# Designing a helical minibinder against galactose oxidase

A phenylalanine sits on a surface loop of galactose oxidase from Bacteroidota, in the site addressed here by a 65-residue helical binder. All structures and outcomes are computed, so read every binding effect as a prediction.

Target sequence (possibly one domain of the protein): MKNLLMSTIISCIGYTNDMSNDVPPQLQWSVLHSLPVANGHTKQAGLAGPIVGVSQNVLMIAGGANFEDALPWEGGKKKYFDDIYVLHRDPNKAFFWHFQTFRLPQKMAYTTTVQSAQGLICIGGEDQEGYRKEVFILKWNPREEQPVIESLPDLPQGISNAAATIVHDSDIYLAGGETKTGVSNQLLKLDLKHISLGWQLVTELPVSLSHALLFNLNHQLYLVGGRQRQANGISDFYNSCYAFDDNKKVWATQKSLPYAISAGTGVAASKHQCILFGGDKGETFHKVEILLAQIAQESDPEKKAKLTAQKNHLQVNHPGFSREILLFDSQKNTWKKLGKIPFAVPVTTTAIIWDNKVIIPSGEIKAGVRSVEILVGEIK

Starting binder: SKIKEIIRKELLAEGRFYRDKIFKGIKIAEEAGDGEKKKKLEELYDELLEKYQEKFEILDKLDEL

Predicted structure:
Amino acid sequence: MKNLLMSTIISCIGYTNDMSNDVPPQLQWSVLHSLPVANGHTKQAGLAGPIVGVSQNVLMIAGGANFEDALPWEGGKKKYFDDIYVLHRDPNKAFFWHFQTFRLPQKMAYTTTVQSAQGLICIGGEDQEGYRKEVFILKWNPREEQPVIESLPDLPQGISNAAATIVHDSDIYLAGGETKTGVSNQLLKLDLKHISLGWQLVTELPVSLSHALLFNLNHQLYLVGGRQRQANGISDFYNSCYAFDDNKKVWATQKSLPYAISAGTGVAASKHQCILFGGDKGETFHKVEILLAQIAQESDPEKKAKLTAQKNHLQVNHPGFSREILLFDSQKNTWKKLGKIPFAVPVTTTAIIWDNKVIIPSGEIKAGVRSVEILVGEIK
Amino acid sequence: SKIKEIIRKELLAEGRFYRDKIFKGIKIAEEAGDGEKKKKLEELYDELLEKYQEKFEILDKLDEL
């Protein structure tokens, strides 16, 4: 009762125009489903960096990575996947897995996904051989009941963990990301109406960054959060929000986030609002990086072992990531805290809107741990 | 192959038949307030999903041979 009243008050403050209605401040969260067991495995360990999106009224979750056999600090190796899971929605509100699972042409993770009318635009990522430059459309063929993959022009280089969005359902923008030569400061564009031009440099970003979010709010780009690993091995985490001025080709500083966030998820909830879910605030991340730098410089095996034990203790006791929900209003240039998700909230996944629900599948919920769960936030 | 595609389509059609029966039963159980029957039908769907995943895995292996 009191929660509904507080939610109603926040919604009513937003706007007088129905078309610009604010996102409801009270989403009711639950677990929609769990990922099925992967082909040839006895259990599902969950996926970081999966492809996520809707095509022809099915949700596809594809690729991703985990540490199935052992934790990373215990010698575990990252495994990449190529499974495509297809989730149907029954018109009577049930969700169910398609009986067949499919495979991507190659195993991959940390691919940047953009929702479009043509299907899921899947951009770069990584695999066991390094950073990927391949770009493709993944879409569902409802008549043949199988996915279809169509190639798009390659990136100029392999890029992982970039931020992307689409404008006018044709202009794909890609911001930053990790590359073989370092963290990118580029804003790249692919025009689906003129694909022969390939990827073109639009401008430089205000900073090099990866694991940020890029939103299209009323045809204007908003670049939010992220991080940059520096030469000393210590990452800067960003609380910045930048709006792209397409006339001047420059980034204008907007109201900062209340704290720095990397690798969170988010949705454009309306033409003037986006919502961020969770993210890594960087506290434990930074402590681990400092210890790794100390370990790298230490030559005494006993001291090195003590530093390694300290690092492992931090990772084993990782507190999880932020569970907070943040709302940006581009007309008011404000951030608001909307409450918390009552579940462990993943990083390194993608949030999407499907049938007026926010869907957040899988991802990493603490150091070394992926979730099999698909979170859903329903409007109340 | 052509034979694989025919088998794939037949497996999907068979699966849809059982799914539709199970979901109709779930809807009836919900309307009747029969939570025990609803739970049993949901478990049956999970079993059906596992069975069909196994059949499709076998079909994929035939392509490798």

That phenylalanine is target F99. Nearby lie F96 and W97 on a strand, Q100 and N39 on loops, and the acidic pair E144 and E145. Every mutation is made in the binder, and each mutant is compared with the template, the best design so far.

## R to Q at position 8, K to E at position 51

Problem: What follows when each helix gives up a positive charge?

Solution: Predicted affinity falls sharply. Binder R8 hydrogen-bonds to target Q100 and the backbone of E144 and E145, while K51 has no steady contact. The mutant cannot be placed reliably. Shorter, neutral glutamine may fail to span those partners, though neither mutation is tested alone.

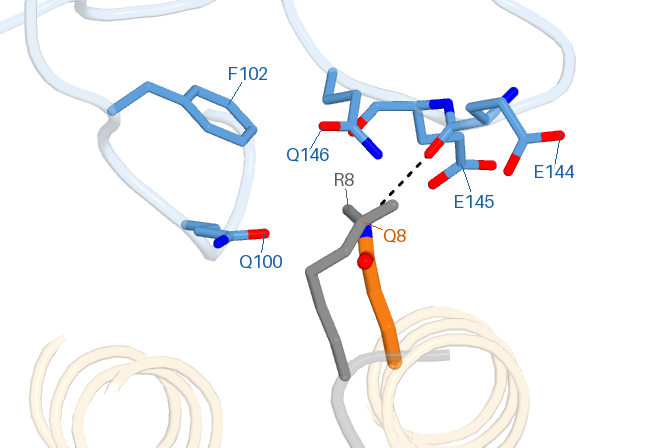
R to Q at position 8 near target Q100, E144 and E145, with the old side chain gray, the new orange and target residues blue. These views use one predicted model apiece and draw its polar contacts as dashes; the discussion ignores those that don't recur across predictions.

## R to V at position 8, F to Y at position 23, L to A at position 48

Problem: How do two smaller side chains and an added hydroxyl fare?

Solution: The modelled interaction gets much weaker, with no dependable pose. Valine cannot make R8's side-chain hydrogen bonds, and alanine offers less than L48 to pack against target F99. The ring contacting target F96 also changes, so the cause remains shared or unknown.

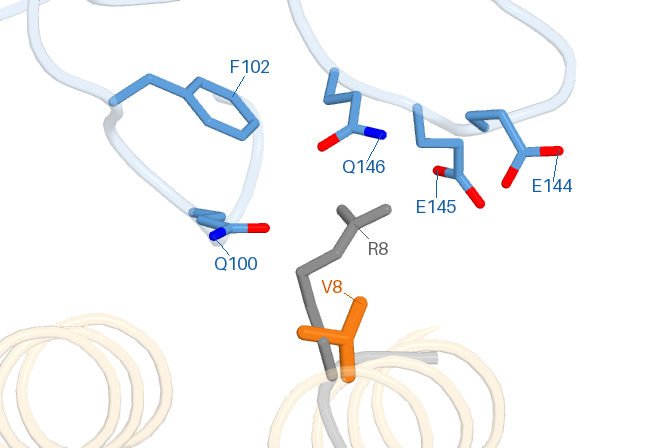
R to V at position 8, overlaid on the template's pose, near target Q100, E144 and E145.

## K to D at position 9

Problem: What does reversing one charge on the first helix do?

Solution: It is predicted to be severely damaging. Binder K9 forms a salt bridge with target E144, and the mutant has no convincing placement. Aspartate probably turns that attraction into repulsion.

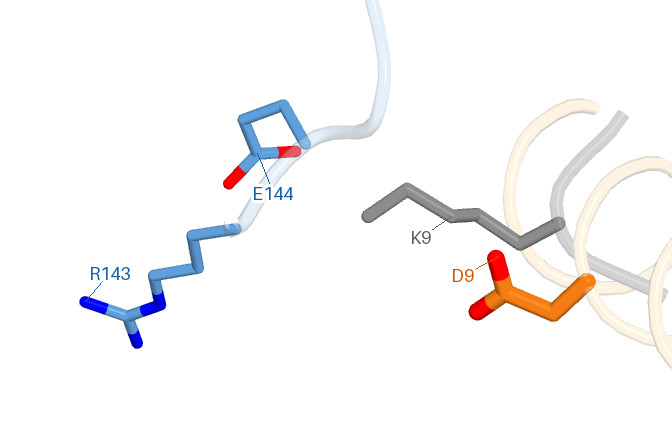
K to D at position 9 beside target R143 and E144.

## F to L at position 23, E to S at position 57

Problem: What happens when a ring and an acid become smaller residues?

Solution: Predicted affinity rises, and this mutant becomes the template. Binder L23 packs against target F96, as phenylalanine did. E57 only grazed target N39 and G40, whereas S57 hydrogen-bonds to N39. That bond may explain the gain, but leucine could contribute.

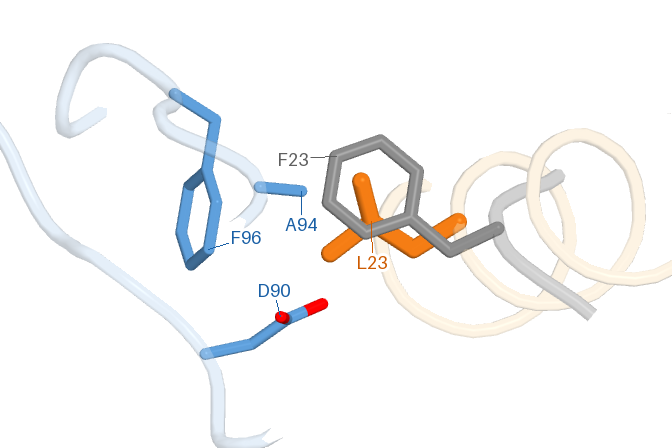
F to L at position 23 near target D90, A94 and F96.

## K to E at position 27, L to P at position 49

Problem: How does the binder take a charge reversal plus a proline?

Solution: The mutant is far inferior by the score and lacks a trustworthy pose. Binder K27 rested against target N92, and L49 against P36, W97 and F99. Proline lacks the backbone NH that helices use and may distort the second helix, though E27 could also matter.

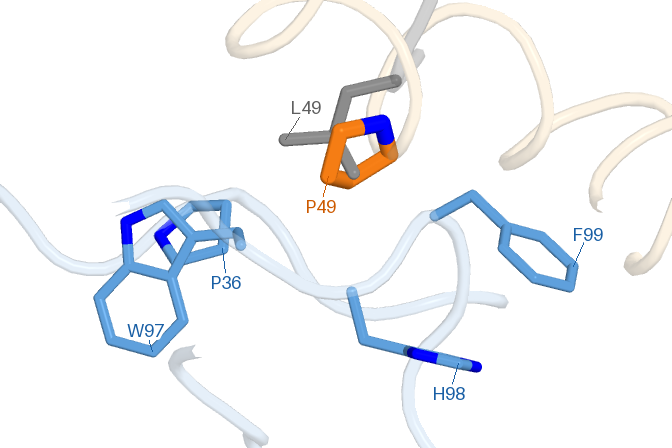
L to P at position 49 near target P36, W97 and F99.

## F to Q at position 56

Problem: What if a ring on the second helix becomes an amide?

Solution: The modelled interaction gets weaker. Binder F56 packs against target F99 and Q100, but Q56 merely brushes Q100 and T101. Binder R8 also loses Q100, and new salt bridges from R8 and R19 do not compensate. The ring seems to steady this arrangement.

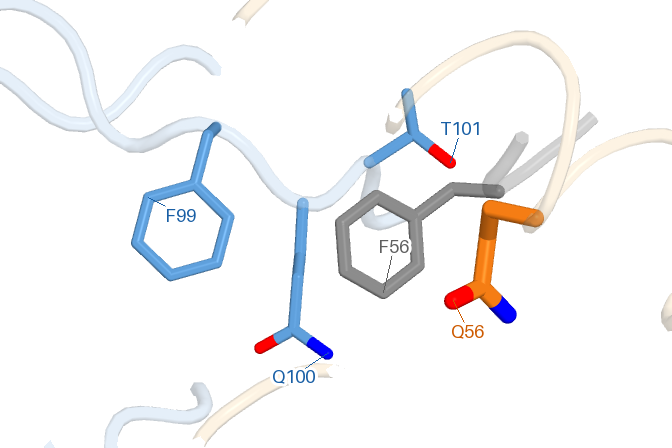
F to Q at position 56 near target F99, Q100 and T101.

## E to R at position 5, L to Y at position 23

Problem: What do arginine and tyrosine bring to the first helix?

Solution: Predicted affinity falls. Yet binder R5 replaces a like-charge pairing with a salt bridge to target E144, and Y23 keeps F96 while adding contact with A94 and a hydrogen bond to F95's backbone. Binder R8 stops packing on Q100, but the contacts do not clearly explain the decline.

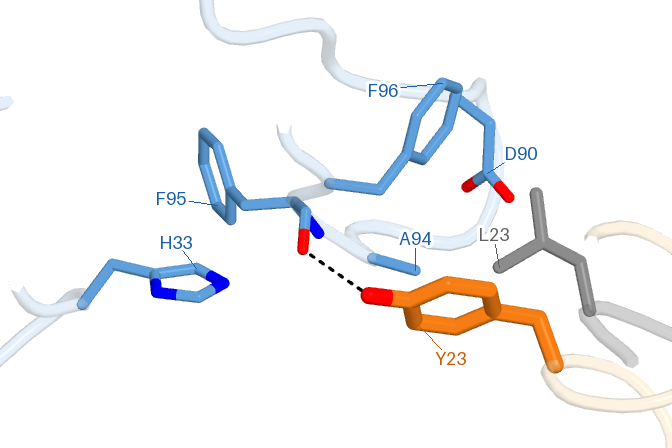
L to Y at position 23 near target A94, F95 and F96.

## I to E at position 6, Y to F at position 52

Problem: Does adding an acid and removing a hydroxyl matter?

Solution: The pair is predicted to be tolerated, with little change, and the template stays. Position 6 has no steady contact either way. Binder F52 packs against target F99 as tyrosine does, suggesting the hydroxyl is dispensable.

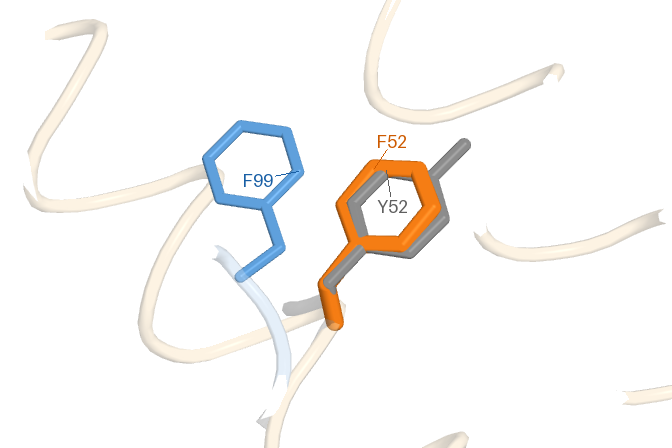
Y to F at position 52 beside target F99.

## L to F at position 49

Problem: What does an aromatic ring do in this leucine's place?

Solution: It is predicted to be advantageous and is carried forward. Binder F49 keeps target P36, W97 and F99 and reaches T101. Binder Q53 also gains contact with N39 and a hydrogen bond to F99's backbone. The larger ring probably fills this hydrophobic patch more fully.

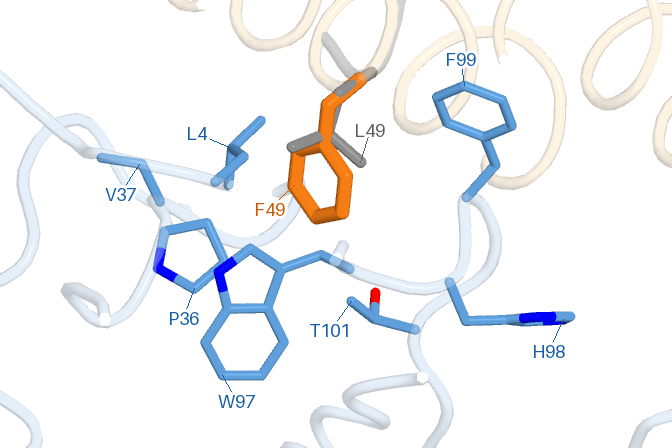
L to F at position 49 among target P36, W97, F99 and T101.

## E to Y at position 43, Y to W at position 52, E to Q at position 54

Problem: How do more aromatic bulk and less negative charge play out?

Solution: This mutant is inferior by the score. Binder W52 still packs against target F99, and positions 43 and 54 remain without steady contacts. Tryptophan may fit less well, but the contacts leave the loss unexplained.

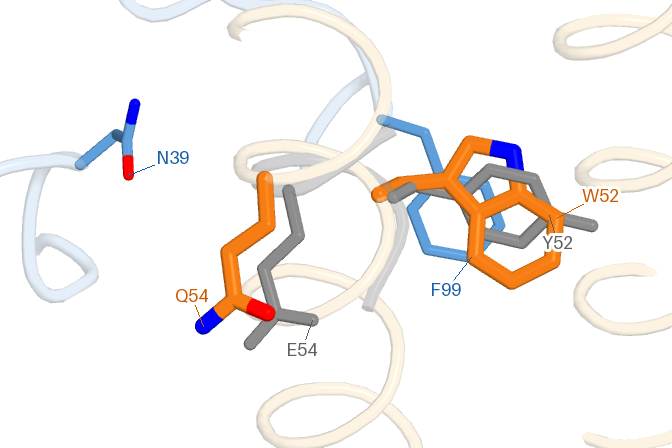
Y to W at position 52 and E to Q at position 54, with target N39 and F99.

## E to R at position 50, Q to N at position 53, E to K at position 54

Problem: What comes of turning two acids into bases and shortening an amide?

Solution: The modelled interaction gets stronger, and all three mutations enter the template. Binder N53 retains hydrogen bonds to target T101 and F99's backbone and adds one to N39's backbone. K54 and S57 now pack against N39, while R50 skims V37. A closer fit around N39 is plausible, though no mutation can be credited alone.

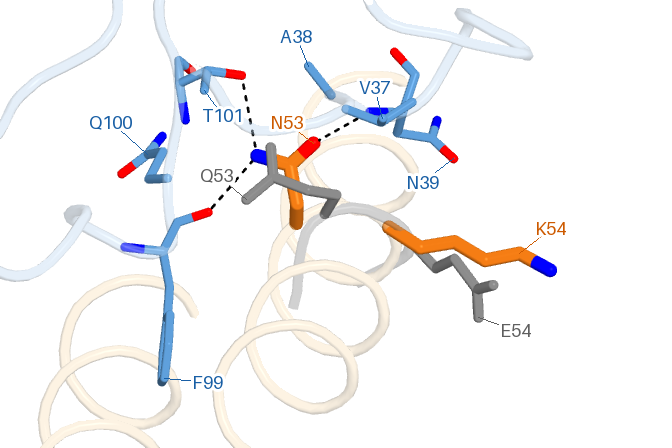
Q to N at position 53 and E to K at position 54 near target N39, F99 and T101.

## K to Q at position 9, K to P at position 27, F to I at position 56

Problem: What is the effect of replacing two lysines and a ring?

Solution: Predicted affinity falls steeply. Binder Q9 loses the salt bridge to target E144, P27 loses N92, and I56 keeps Q100 but not F99. Binder R8 also drops its hydrogen bonds to Q100 and E144's backbone. These losses apparently outweigh a new bond from binder D60 to Q100.

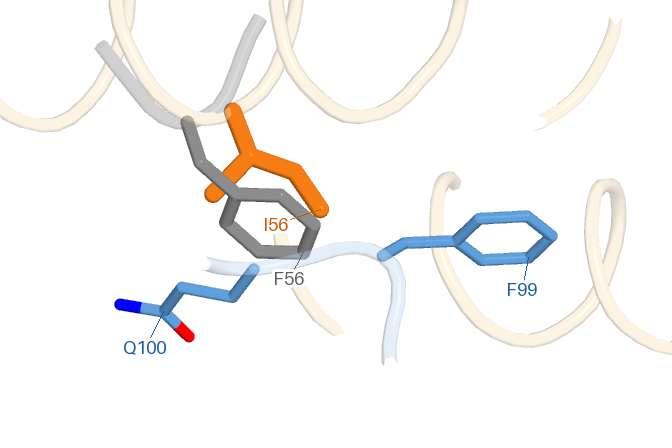
F to I at position 56 near target F99 and Q100.

## F to Y at position 49, Y to D at position 52, N to L at position 53

Problem: What if polarity is redistributed along the second helix?

Solution: The change is predicted to be highly damaging, and no reliable pose emerges. Binder D52 would put a charge against target F99, L53 cannot make asparagine's side-chain hydrogen bonds, and Y49 adds a hydroxyl to a hydrophobic patch. Any of these could contribute.

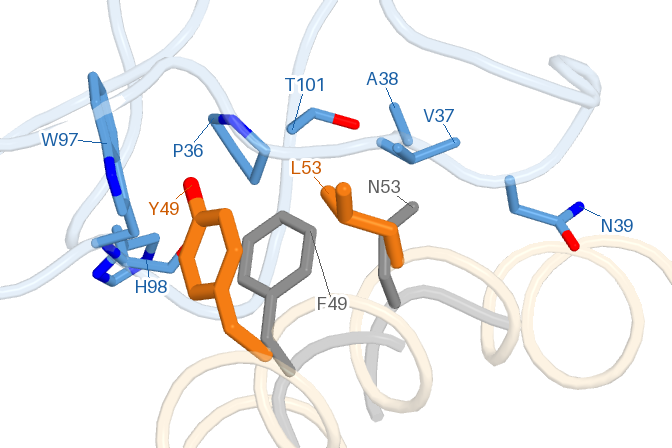
F to Y at position 49 and N to L at position 53, overlaid on the template's pose, near target P36, N39, W97 and T101.

## L to P at position 12, F to Y at position 49

Problem: How does that tyrosine fare when paired with a proline?

Solution: The modelled interaction gets far weaker. The binder shifts, P12 gives up leucine's packing on target E145, and R8 loses hydrogen bonds. Binder Y49 bonds to target V37's backbone but leaves W97. Proline may disturb the first helix, so tyrosine's own effect is unresolved.

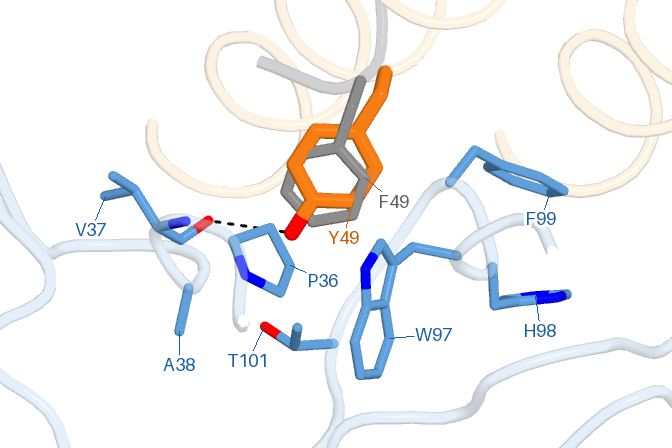
F to Y at position 49 near target P36, V37, W97 and F99.

## Y to R at position 52

Problem: What happens when arginine replaces this ring?

Solution: Predicted affinity falls drastically, and the mutant has no credible placement. Binder Y52 packs against target F99. Although arginine can stack on aromatics, this spot seems to prefer an uncharged ring of phenylalanine's size.

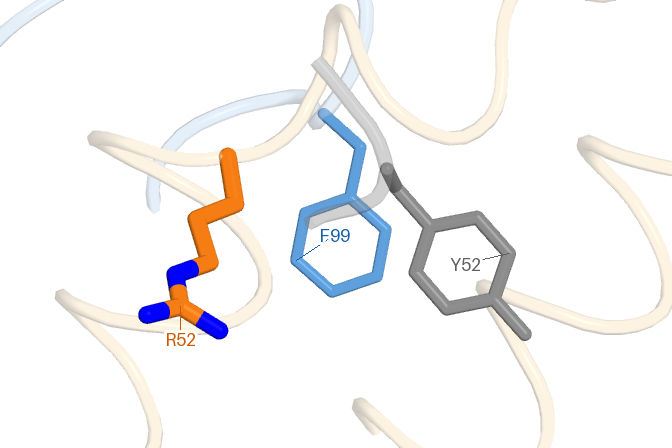
Y to R at position 52, overlaid on the template's pose, beside target F99.

## What this target wants

The best design carries L23, F49, R50, N53, K54 and S57. It is far superior to the start by the score, with a confidently predicted interface.

Final binder: SKIKEIIRKELLAEGRFYRDKILKGIKIAEEAGDGEKKKKLEELYDELFRKYNKKFSILDKLDEL

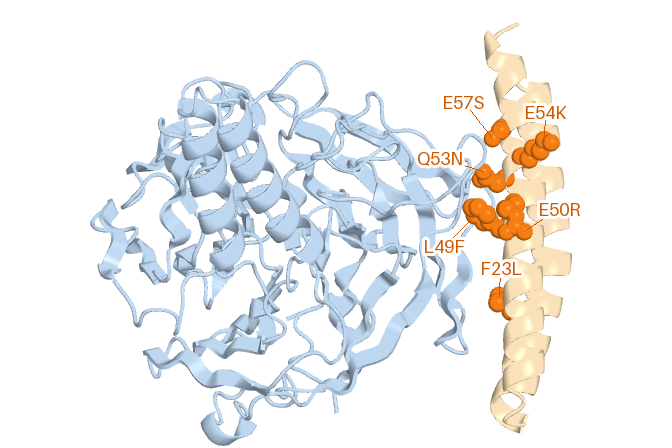
The final complex, with the target pale blue, the binder pale orange and side chains that differ from the start as orange spheres.

The predictions favor hydrophobic packing around target F99, using binder F49, F56 and tyrosine or phenylalanine at 52. Binder Y45, L48 and R19 also contact F99, and L23 covers F96. Beside this core, they favor small polar residues, N53 and S57, that hydrogen-bond to target N39, with K54 packing alongside.

At the acidic pair, the favored design keeps binder K9 and R16 for salt bridges, and R8 for hydrogen bonds to Q100 and the backbone of E144 and E145.

The predictions argue against an acid at 9, a charge at 52, an amide at 56 and, less cleanly, helical prolines or shorter residues at 8. An added salt bridge or hydrogen bond does not by itself guarantee higher predicted affinity.